Antibody Fv recognition of a DUF3081 domain-containing protein

The target was a DUF3081 domain-containing protein from an uncultured Endozoicomonas species.

Target sequence: MEQHIDLHKCHYAFATILSDGEKTDRGYCLNGVWAESLDDGYTVRLFDGVSELLIFFHNKYELNSPDTATAEKFMASVCRIAERTSPKTKE

Starting Fv, each chain numbered sequentially: VH: QVQLVQSGAEVKKPGSSVKVSCKASGGTFRTYEISWVRQAPGQGLEWMGGIIPITGMINYAQKFQGRVTITADESTSTAYMELSSLRSEDTAVYYCAREELPDLAIKVKPVEDFEIWGQGTTVTVSS VL: QSALTQPASVSASPGQSITISCTGTSSDVGRFEYVSWYQQHPGKAPKLLIFDVSNRASGVSHRFSGSKSGNTASLTISGLQAEDEADYYCSSFSKKRPKVFGTGTKVTVL

The two are predicted to dock like this:
Amino acid sequence: MEQHIDLHKCHYAFATILSDGEKTDRGYCLNGVWAESLDDGYTVRLFDGVSELLIFFHNKYELNSPDTATAEKFMASVCRIAERTSPKTKE
Amino acid sequence: QVQLVQSGAEVKKPGSSVKVSCKASGGTFRTYEISWVRQAPGQGLEWMGGIIPITGMINYAQKFQGRVTITADESTSTAYMELSSLRSEDTAVYYCAREELPDLAIKVKPVEDFEIWGQGTTVTVSS
Amino acid sequence: QSALTQPASVSASPGQSITISCTGTSSDVGRFEYVSWYQQHPGKAPKLLIFDVSNRASGVSHRFSGSKSGNTASLTISGLQAEDEADYYCSSFSKKRPKVFGTGTKVTVL
């Protein structure tokens, strides 16, 4: 599924979840979004109960979700995390 | 527009180390992948590794694993590449390069490959 | 990581078209997922021409086009001009394998 993904916000959200989130069995969690580094040493993962975003070498990515509406809700949750913790980049 | 400005030329002896800097100006630094690519005299390009500063994710090319260290300093918007145990074969121009990520206002644009390059840093390894 | 194979040189007259090939080694199913092409004039840093096989980078002439088939990618330069005289490098990577560059091709405009 090719989506309009804001990778700047995805990287920022990943870092925010690791620094501010609660540790879990699967990485860290903040506001219903999990972040983890995969065992392959190069892939990072953002996910919730139904959707996941995988970011691979050179910012190529894969967004897995049941449908477009669910994918959009997941990405909105990711973007909200990036926006609330970036005072200089907030609207 | 974003510019990558690298540190000056270096002359080194075999067995020593070199650390090359790459300072980003005129744009966002921390969420971009900064890569290092070298070119020996009369030879082709070689990807050495890259880093995304804000996540700390670092990847090295297998050939350089164990000899290269890539770091970033977000406070100065500067990436660094350090190559150790230098040999004459490491004589090359070392470039930093950056992917261009989609503009927030124009979300249909795909991730572009190495759009922005530093000017290059010549490292000469000789006895 | 083996370099991708390109012809060492290609020559043609102004106005002609040339095609530069870029071939991966036999071990790489899917290695050519994402292919880029770079132009490099003497003493200059490389310039991105084509990314993701066939997309032109900003400001790049429509005279440059890219394609691939199997583990071979191609750059075509139509309407060859004097300023096209340069070295050209392909690059490929996949989601699971980092970037590798080609051996380079010197284009001479006769």

All structures and binding outcomes described here were computed, not measured.

1. Heavy Arg30→Met + heavy Asn59→Asp was predicted to be very harmful relative to the starting design, which served as the first reference. Heavy Arg30 had only grazed target Tyr12, and methionine found no lasting partner. Heavy Asp59 still lay against target Phe57, but the pose shifted and heavy Tyr32 lost its hydrogen bond to target His8. A negative charge beside an aromatic ring may have been costly, though neither swap was tested alone.

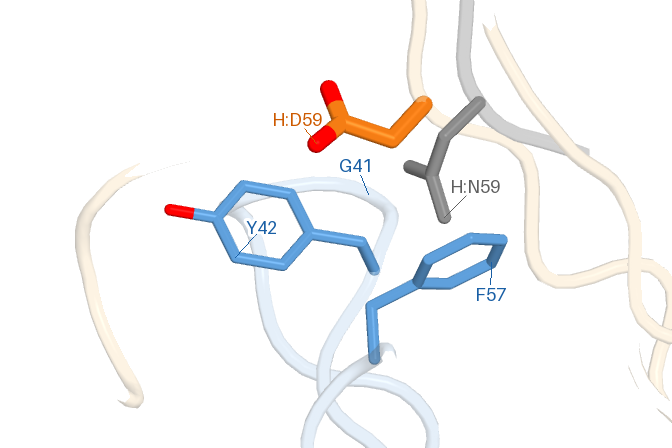
Heavy Asn59→Asp near target Tyr42 and Phe57, with the old side chain gray, the new one orange and target residues blue. Only one of the repeated predictions is pictured each time, with dashes for its possible hydrogen bonds; some don't hold up in repeat predictions, and the text doesn't count them.

2. Heavy Leu101→Tyr + heavy Leu104→Pro + light Pro98→Tyr lowered predicted affinity. Heavy Tyr101 kept leucine's contacts with target Leu7 and His8 but exchanged target Asn59 for Asp6. Heavy position 104 let go of target Asp6, and light position 98 of target Phe57. The pose moved, and the salt bridge from light Asp52 to target Lys60 broke.

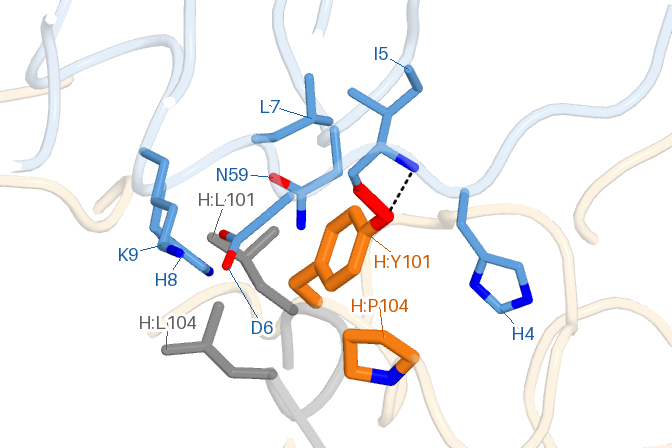
Heavy Leu101→Tyr + heavy Leu104→Pro beside target Asp6, Leu7, His8 and Asn59.

3. With light Phe93→His + light Lys99→Pro, the Fv was expected to be a much weaker binder. Light Phe93 had rested against target His58 and Lys60, and light Lys99 had made a backbone hydrogen bond to that histidine. In the shifted pose, both replacements made only glancing contact. Proline lacks an amide hydrogen and restricts the backbone, so it may have disturbed this loop.

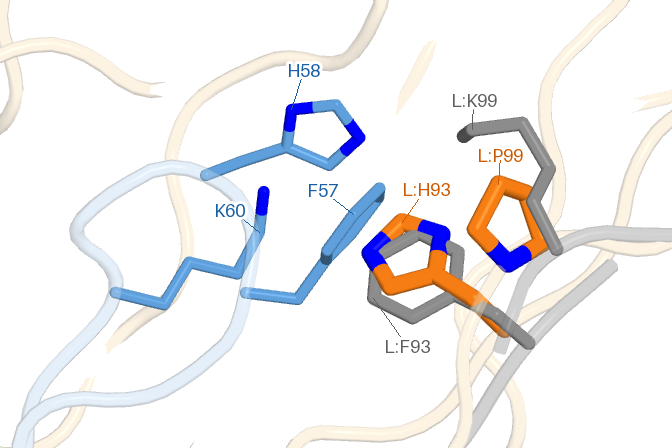
Light Phe93→His + light Lys99→Pro near target His58 and Lys60, with the old binder laid onto the new pose.

4. Heavy Thr55→His + heavy Met57→Leu + light Lys95→Tyr made binding far less likely, by the model. Heavy His55 gained a hydrogen bond to target His11, and heavy Leu57 stayed against target Tyr42. Light Tyr95 still met target Phe56 but lost the backbone-to-backbone hydrogen bond with target Phe57. Such bonds hold a loop in register with a strand, making this a plausible source of the damage.

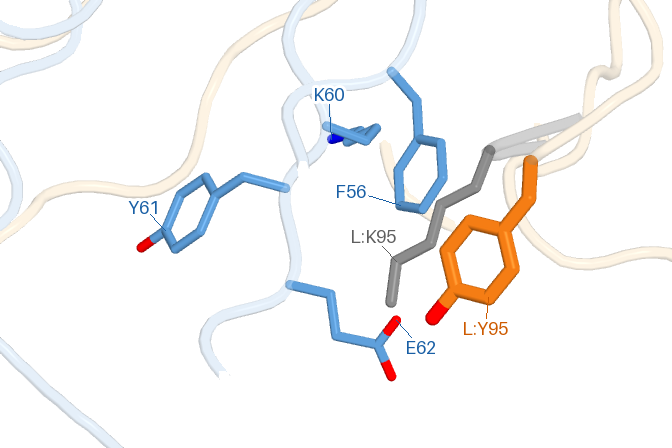
Light Lys95→Tyr beside target Phe56, Lys60 and Glu62.

5. Predicted affinity was much lower for heavy Ile52→Gln + heavy Met57→Leu + light Tyr34→Glu. Locally, the contacts did not explain this: heavy Gln52 still touched target His11, heavy Leu57 spread across target Gly41 to Val44 and Phe57, and light Glu34 formed a salt bridge with target Lys60. However, the pose shifted, and heavy Thr31 and Tyr32 both lost hydrogen bonds to target His8. Gains in one patch apparently came at another's expense.

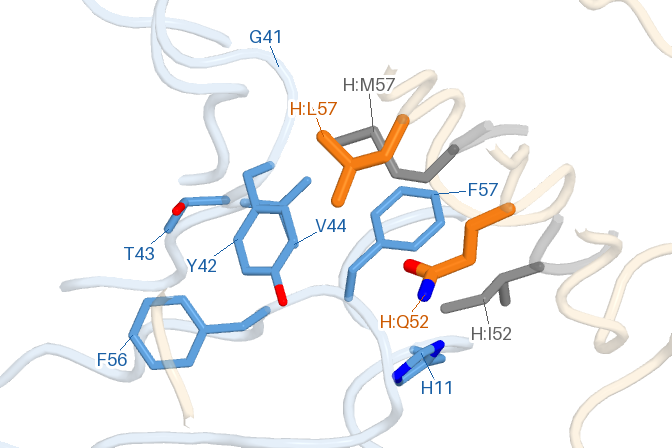
Heavy Met57→Leu + heavy Ile52→Gln among target His11, Tyr42, Val44 and Phe57.

6. Heavy Thr31→Ser + heavy Leu104→Asn was predicted to be helpful, and this variant became the reference. Serine, one methyl group smaller, kept the hydrogen bond to target His8 and leaned on target Tyr12 instead of His11. Heavy Asn104 only brushed target His4 and Asp6. Removing a greasy leucine from beside that aspartate may have helped, as may the smaller residue against the helix.

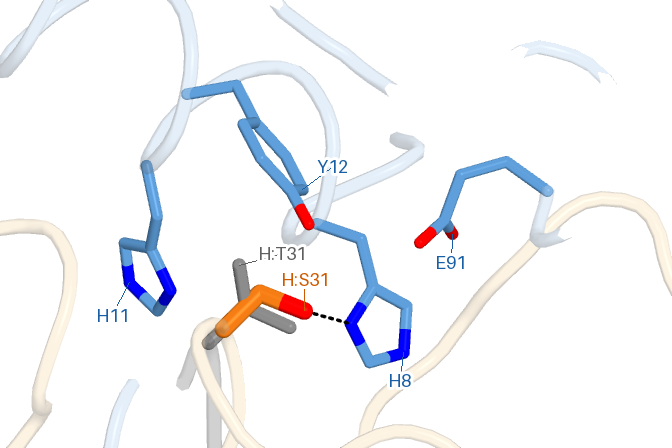
Heavy Thr31→Ser beside target His8, His11 and Tyr12.

7. Heavy Ser31→Thr + light Lys99→Glu gave a far weaker predicted binder. The restored threonine held target His8 but left Tyr12. Light Glu99 remained against target His58 without its backbone hydrogen bond, and the bond between light Lys95 and target Phe57 also disappeared. The charge reversal may have unsettled light CDR3.

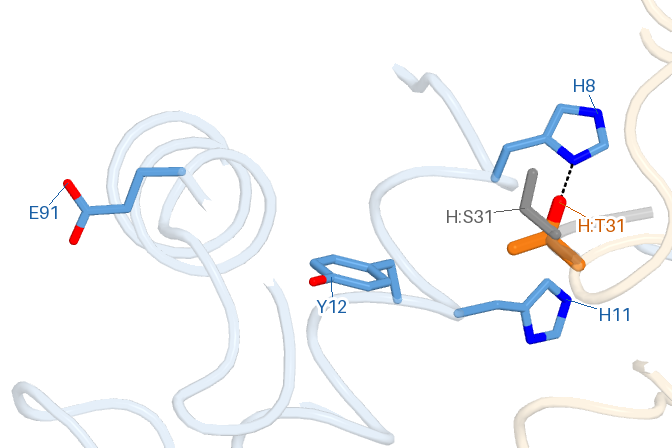
Heavy Ser31→Thr near target His8, His11 and Tyr12.

8. For light Tyr34→Phe + light Phe93→Ile, modelled affinity dropped steeply. Both new residues kept their partners, target Lys60 for the first and target His58 and Lys60 for the second. The losses lay elsewhere: heavy Leu101 left target Leu7 and His8, and light Lys95 again lost its backbone bond. Removing a hydroxyl, or replacing a flat ring with a branched chain, may have altered how the Fv sat.

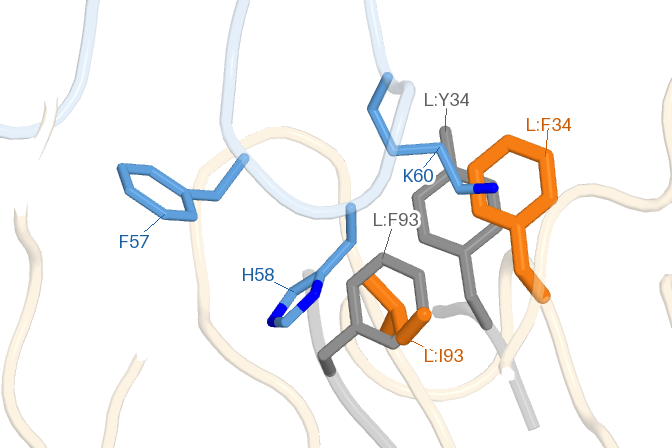
Light Phe93→Ile + light Tyr34→Phe around target His58 and Lys60.

9. Heavy Val108→Ala + light Phe93→His raised predicted affinity, and both swaps entered the reference. Light His93 kept a flat, now more polar, ring against target His58 and Lys60. Heavy Ala108 merely skimmed target His4, while heavy Asn59 gained contact with target Tyr42. These small changes did not show which swap helped. Since the same histidine had appeared in variant 3, light Pro99 became the likelier cause of that setback.

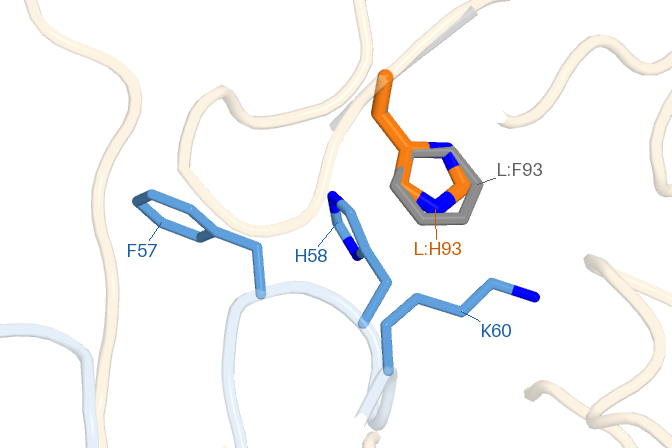
Light Phe93→His beside target Phe57, His58 and Lys60.

10. The model rated heavy Asn59→Gln + heavy Glu99→Arg + light Lys95→Ile as much less likely to bind. Heavy Gln59 added a hydrogen bond to target His58. Heavy Arg99 bonded to the backbone of target Phe57, giving up glutamate's bond to target Asn59, and light Ile95 lost its own backbone bond to that phenylalanine. The pose shifted, and the new hydrogen bonds evidently did not compensate.

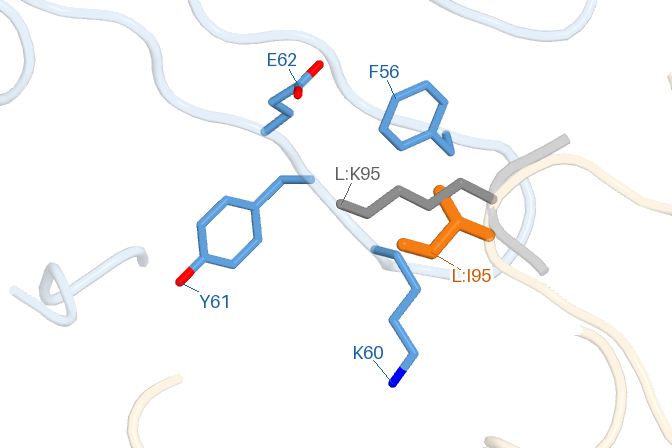
Light Lys95→Ile near target Phe56, Lys60 and Glu62.

11. Heavy Phe29→Leu + heavy Ser31→Thr + heavy Thr55→Ile was predicted to be harmful. The contacts offered no explanation, since heavy Thr31 added packing and a backbone hydrogen bond to target His11, and heavy Ile55 reached target Val44. Heavy position 29 had no stable target contact either way, but it usually supports CDR1 from within, so the cost may have been internal.

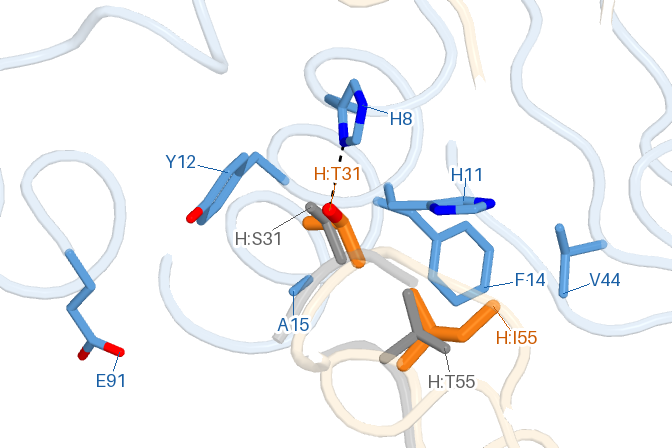
Heavy Ser31→Thr + heavy Thr55→Ile among target His8, His11, Phe14 and Val44.

12. A much weaker binder was expected from heavy Glu33→Ile + heavy Ala105→Phe + light Lys95→Arg. Heavy Ile33 touched target Phe57 to Asn59 but could not replace glutamate's hydrogen bond to target His58. Heavy Phe105 covered target His4 to Asp6. Light Arg95 kept the charge yet lost the backbone bond to target Phe57, and polar links to target Asn59 and Lys60 broke elsewhere. Broader packing seemed a poor trade for these directional interactions.

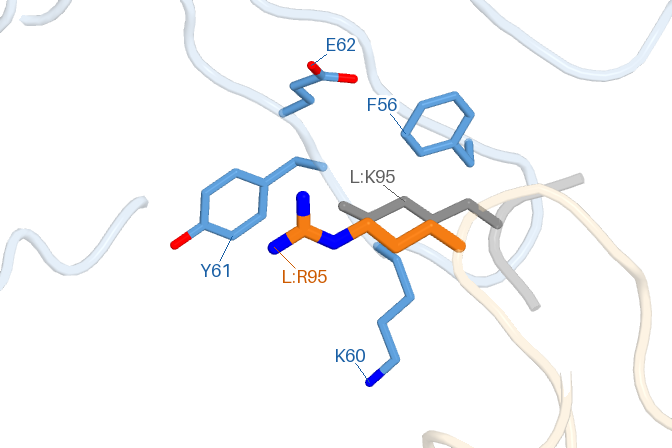
Light Lys95→Arg beside target Phe56, Lys60 and Glu62.

13. With heavy Pro102→Gly + light Arg97→Asn, predicted affinity was lower. Proline had rested on target Leu7; glycine lost that contact, and neighbouring heavy Leu101 withdrew from target Leu7 and Asn59. Light position 97 was peripheral before and after. A more flexible heavy CDR3 with less hydrophobic contact was a reasonable explanation.

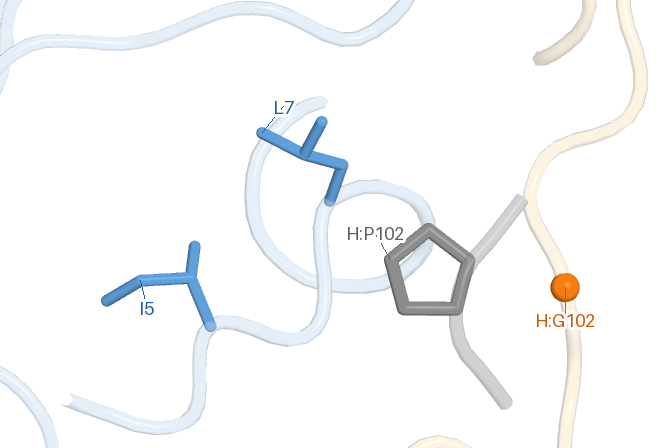
Heavy Pro102→Gly near target Ile5 and Leu7.

14. Heavy Asp103→Glu + heavy Asn104→Val + heavy Ala105→Pro was expected to be a stronger binder and became the reference. Heavy Val104 and Ile106 formed backbone-to-backbone hydrogen bonds with target Ile5 and Gln3, respectively, and heavy Pro105 settled against target His4. Valine favors extended backbones and proline limits motion, which may have shaped the loop for this pairing. Target Lys60 switched its salt bridge from light Asp52 to heavy Glu99. The gain came even though heavy Glu103 gave up aspartate's salt bridge with target Lys90 and approached the like-charged target Asp6.

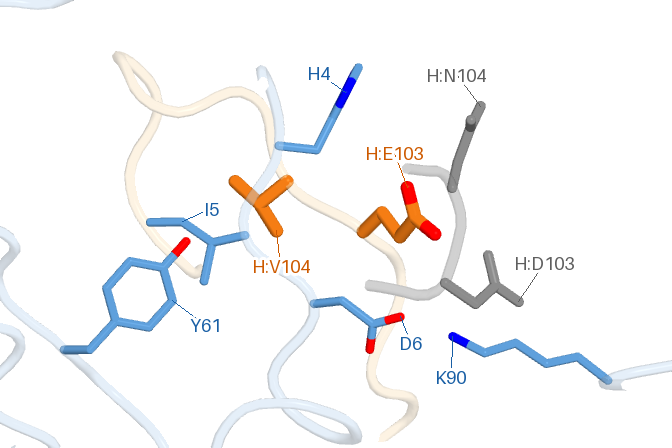
Heavy Asp103→Glu + heavy Asn104→Val near target His4, Ile5, Asp6 and Lys90, with the old binder laid onto the new pose.

15. Heavy Ser31→Thr + heavy Pro110→Glu + light Lys99→Ala was predicted to be severely harmful. Heavy Thr31 and light Ala99 retained their hydrogen bonds to target His8 and His58, respectively. The clearest change was at heavy position 110, where glutamate abandoned proline's contacts with target Lys60 and Tyr61. Heavy Glu99 also lost its salt bridge, suggesting that the proline had helped organize this patch.

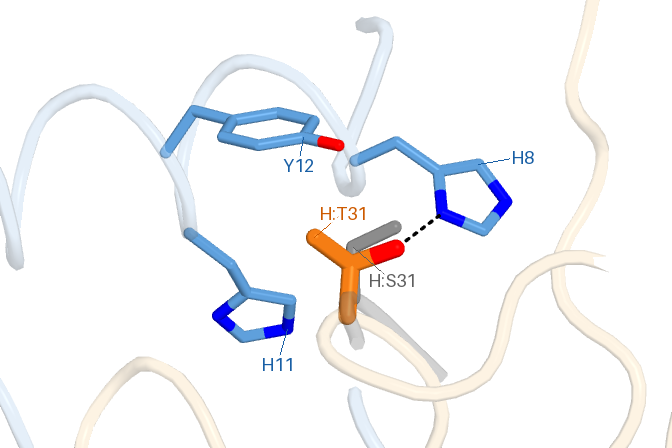
Heavy Ser31→Thr with target His8, His11 and Tyr12.

16. Heavy Glu33→Arg + heavy Asn59→Ile left the Fv far less likely to bind, by the model. Heavy position 33 touched the target only lightly either way, and heavy Ile59 kept target Tyr42 and Phe57. Elsewhere, heavy Glu99 lost its salt bridge with target Lys60, and heavy Ile106 left target Leu63. The added positive charge may have competed for that glutamate.

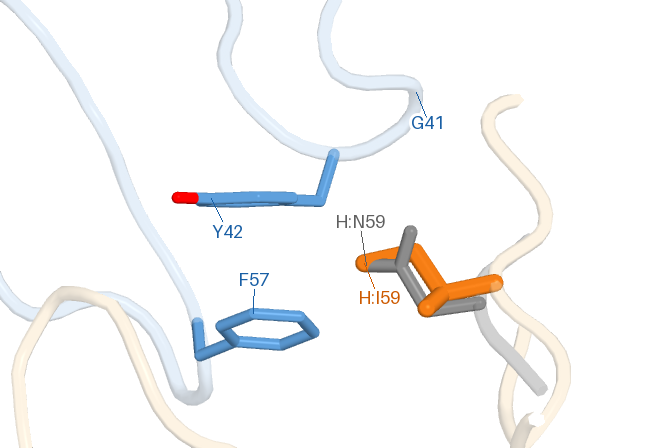
Heavy Asn59→Ile beside target Tyr42 and Phe57.

Variant 14 was the best design overall, with much higher predicted affinity than the start and a confidently modelled interface. It carried heavy Thr31→Ser + Asp103→Glu + Leu104→Val + Ala105→Pro + Val108→Ala, together with light Phe93→His.

Final Fv: VH: QVQLVQSGAEVKKPGSSVKVSCKASGGTFRSYEISWVRQAPGQGLEWMGGIIPITGMINYAQKFQGRVTITADESTSTAYMELSSLRSEDTAVYYCAREELPEVPIKAKPVEDFEIWGQGTTVTVSS VL: QSALTQPASVSASPGQSITISCTGTSSDVGRFEYVSWYQQHPGKAPKLLIFDVSNRASGVSHRFSGSKSGNTASLTISGLQAEDEADYYCSSHSKKRPKVFGTGTKVTVL

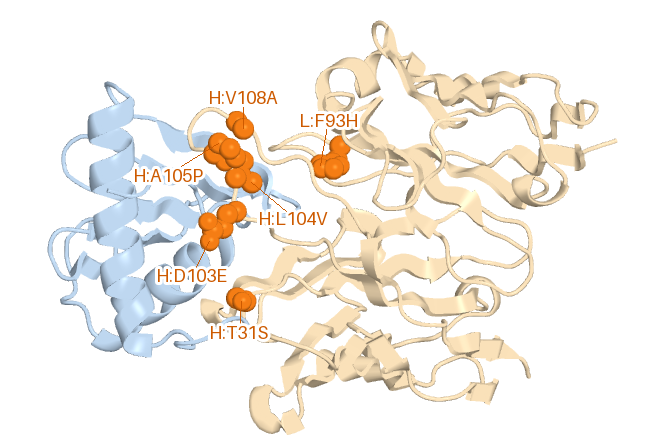
The final complex, with the target pale blue, the binder pale orange and side chains that differ from the start as orange spheres.

The predictions favored a binder that held three parts of the target, although no swap was tested singly. Along target Phe56 to Tyr61, they favored backbone hydrogen bonds from light Lys95 and Lys99, a flat ring at light 93, an acid at heavy 99, and packing from light Tyr34, light Pro98 and heavy Pro110. On the helix from target Leu7 to Ala15, they favored a small hydroxyl side chain at heavy 31 and hydrophobic contact from heavy Ile52, Ile54 and Leu101, with heavy Met57 and Asn59 covering nearby target Tyr42. At target Gln3 to Ile5, they favored backbone pairing with heavy Val104, Pro105 and Ile106 as a segment, the isoleucine also reaching target Leu63, Ala71 and Glu72.

The predictions disfavored variants that reversed the charge at heavy 33, heavy 99 or light 99, removed interface prolines from either CDR3, or broke the backbone bond to target Phe57. Extra side-chain contacts did not make up for those changes.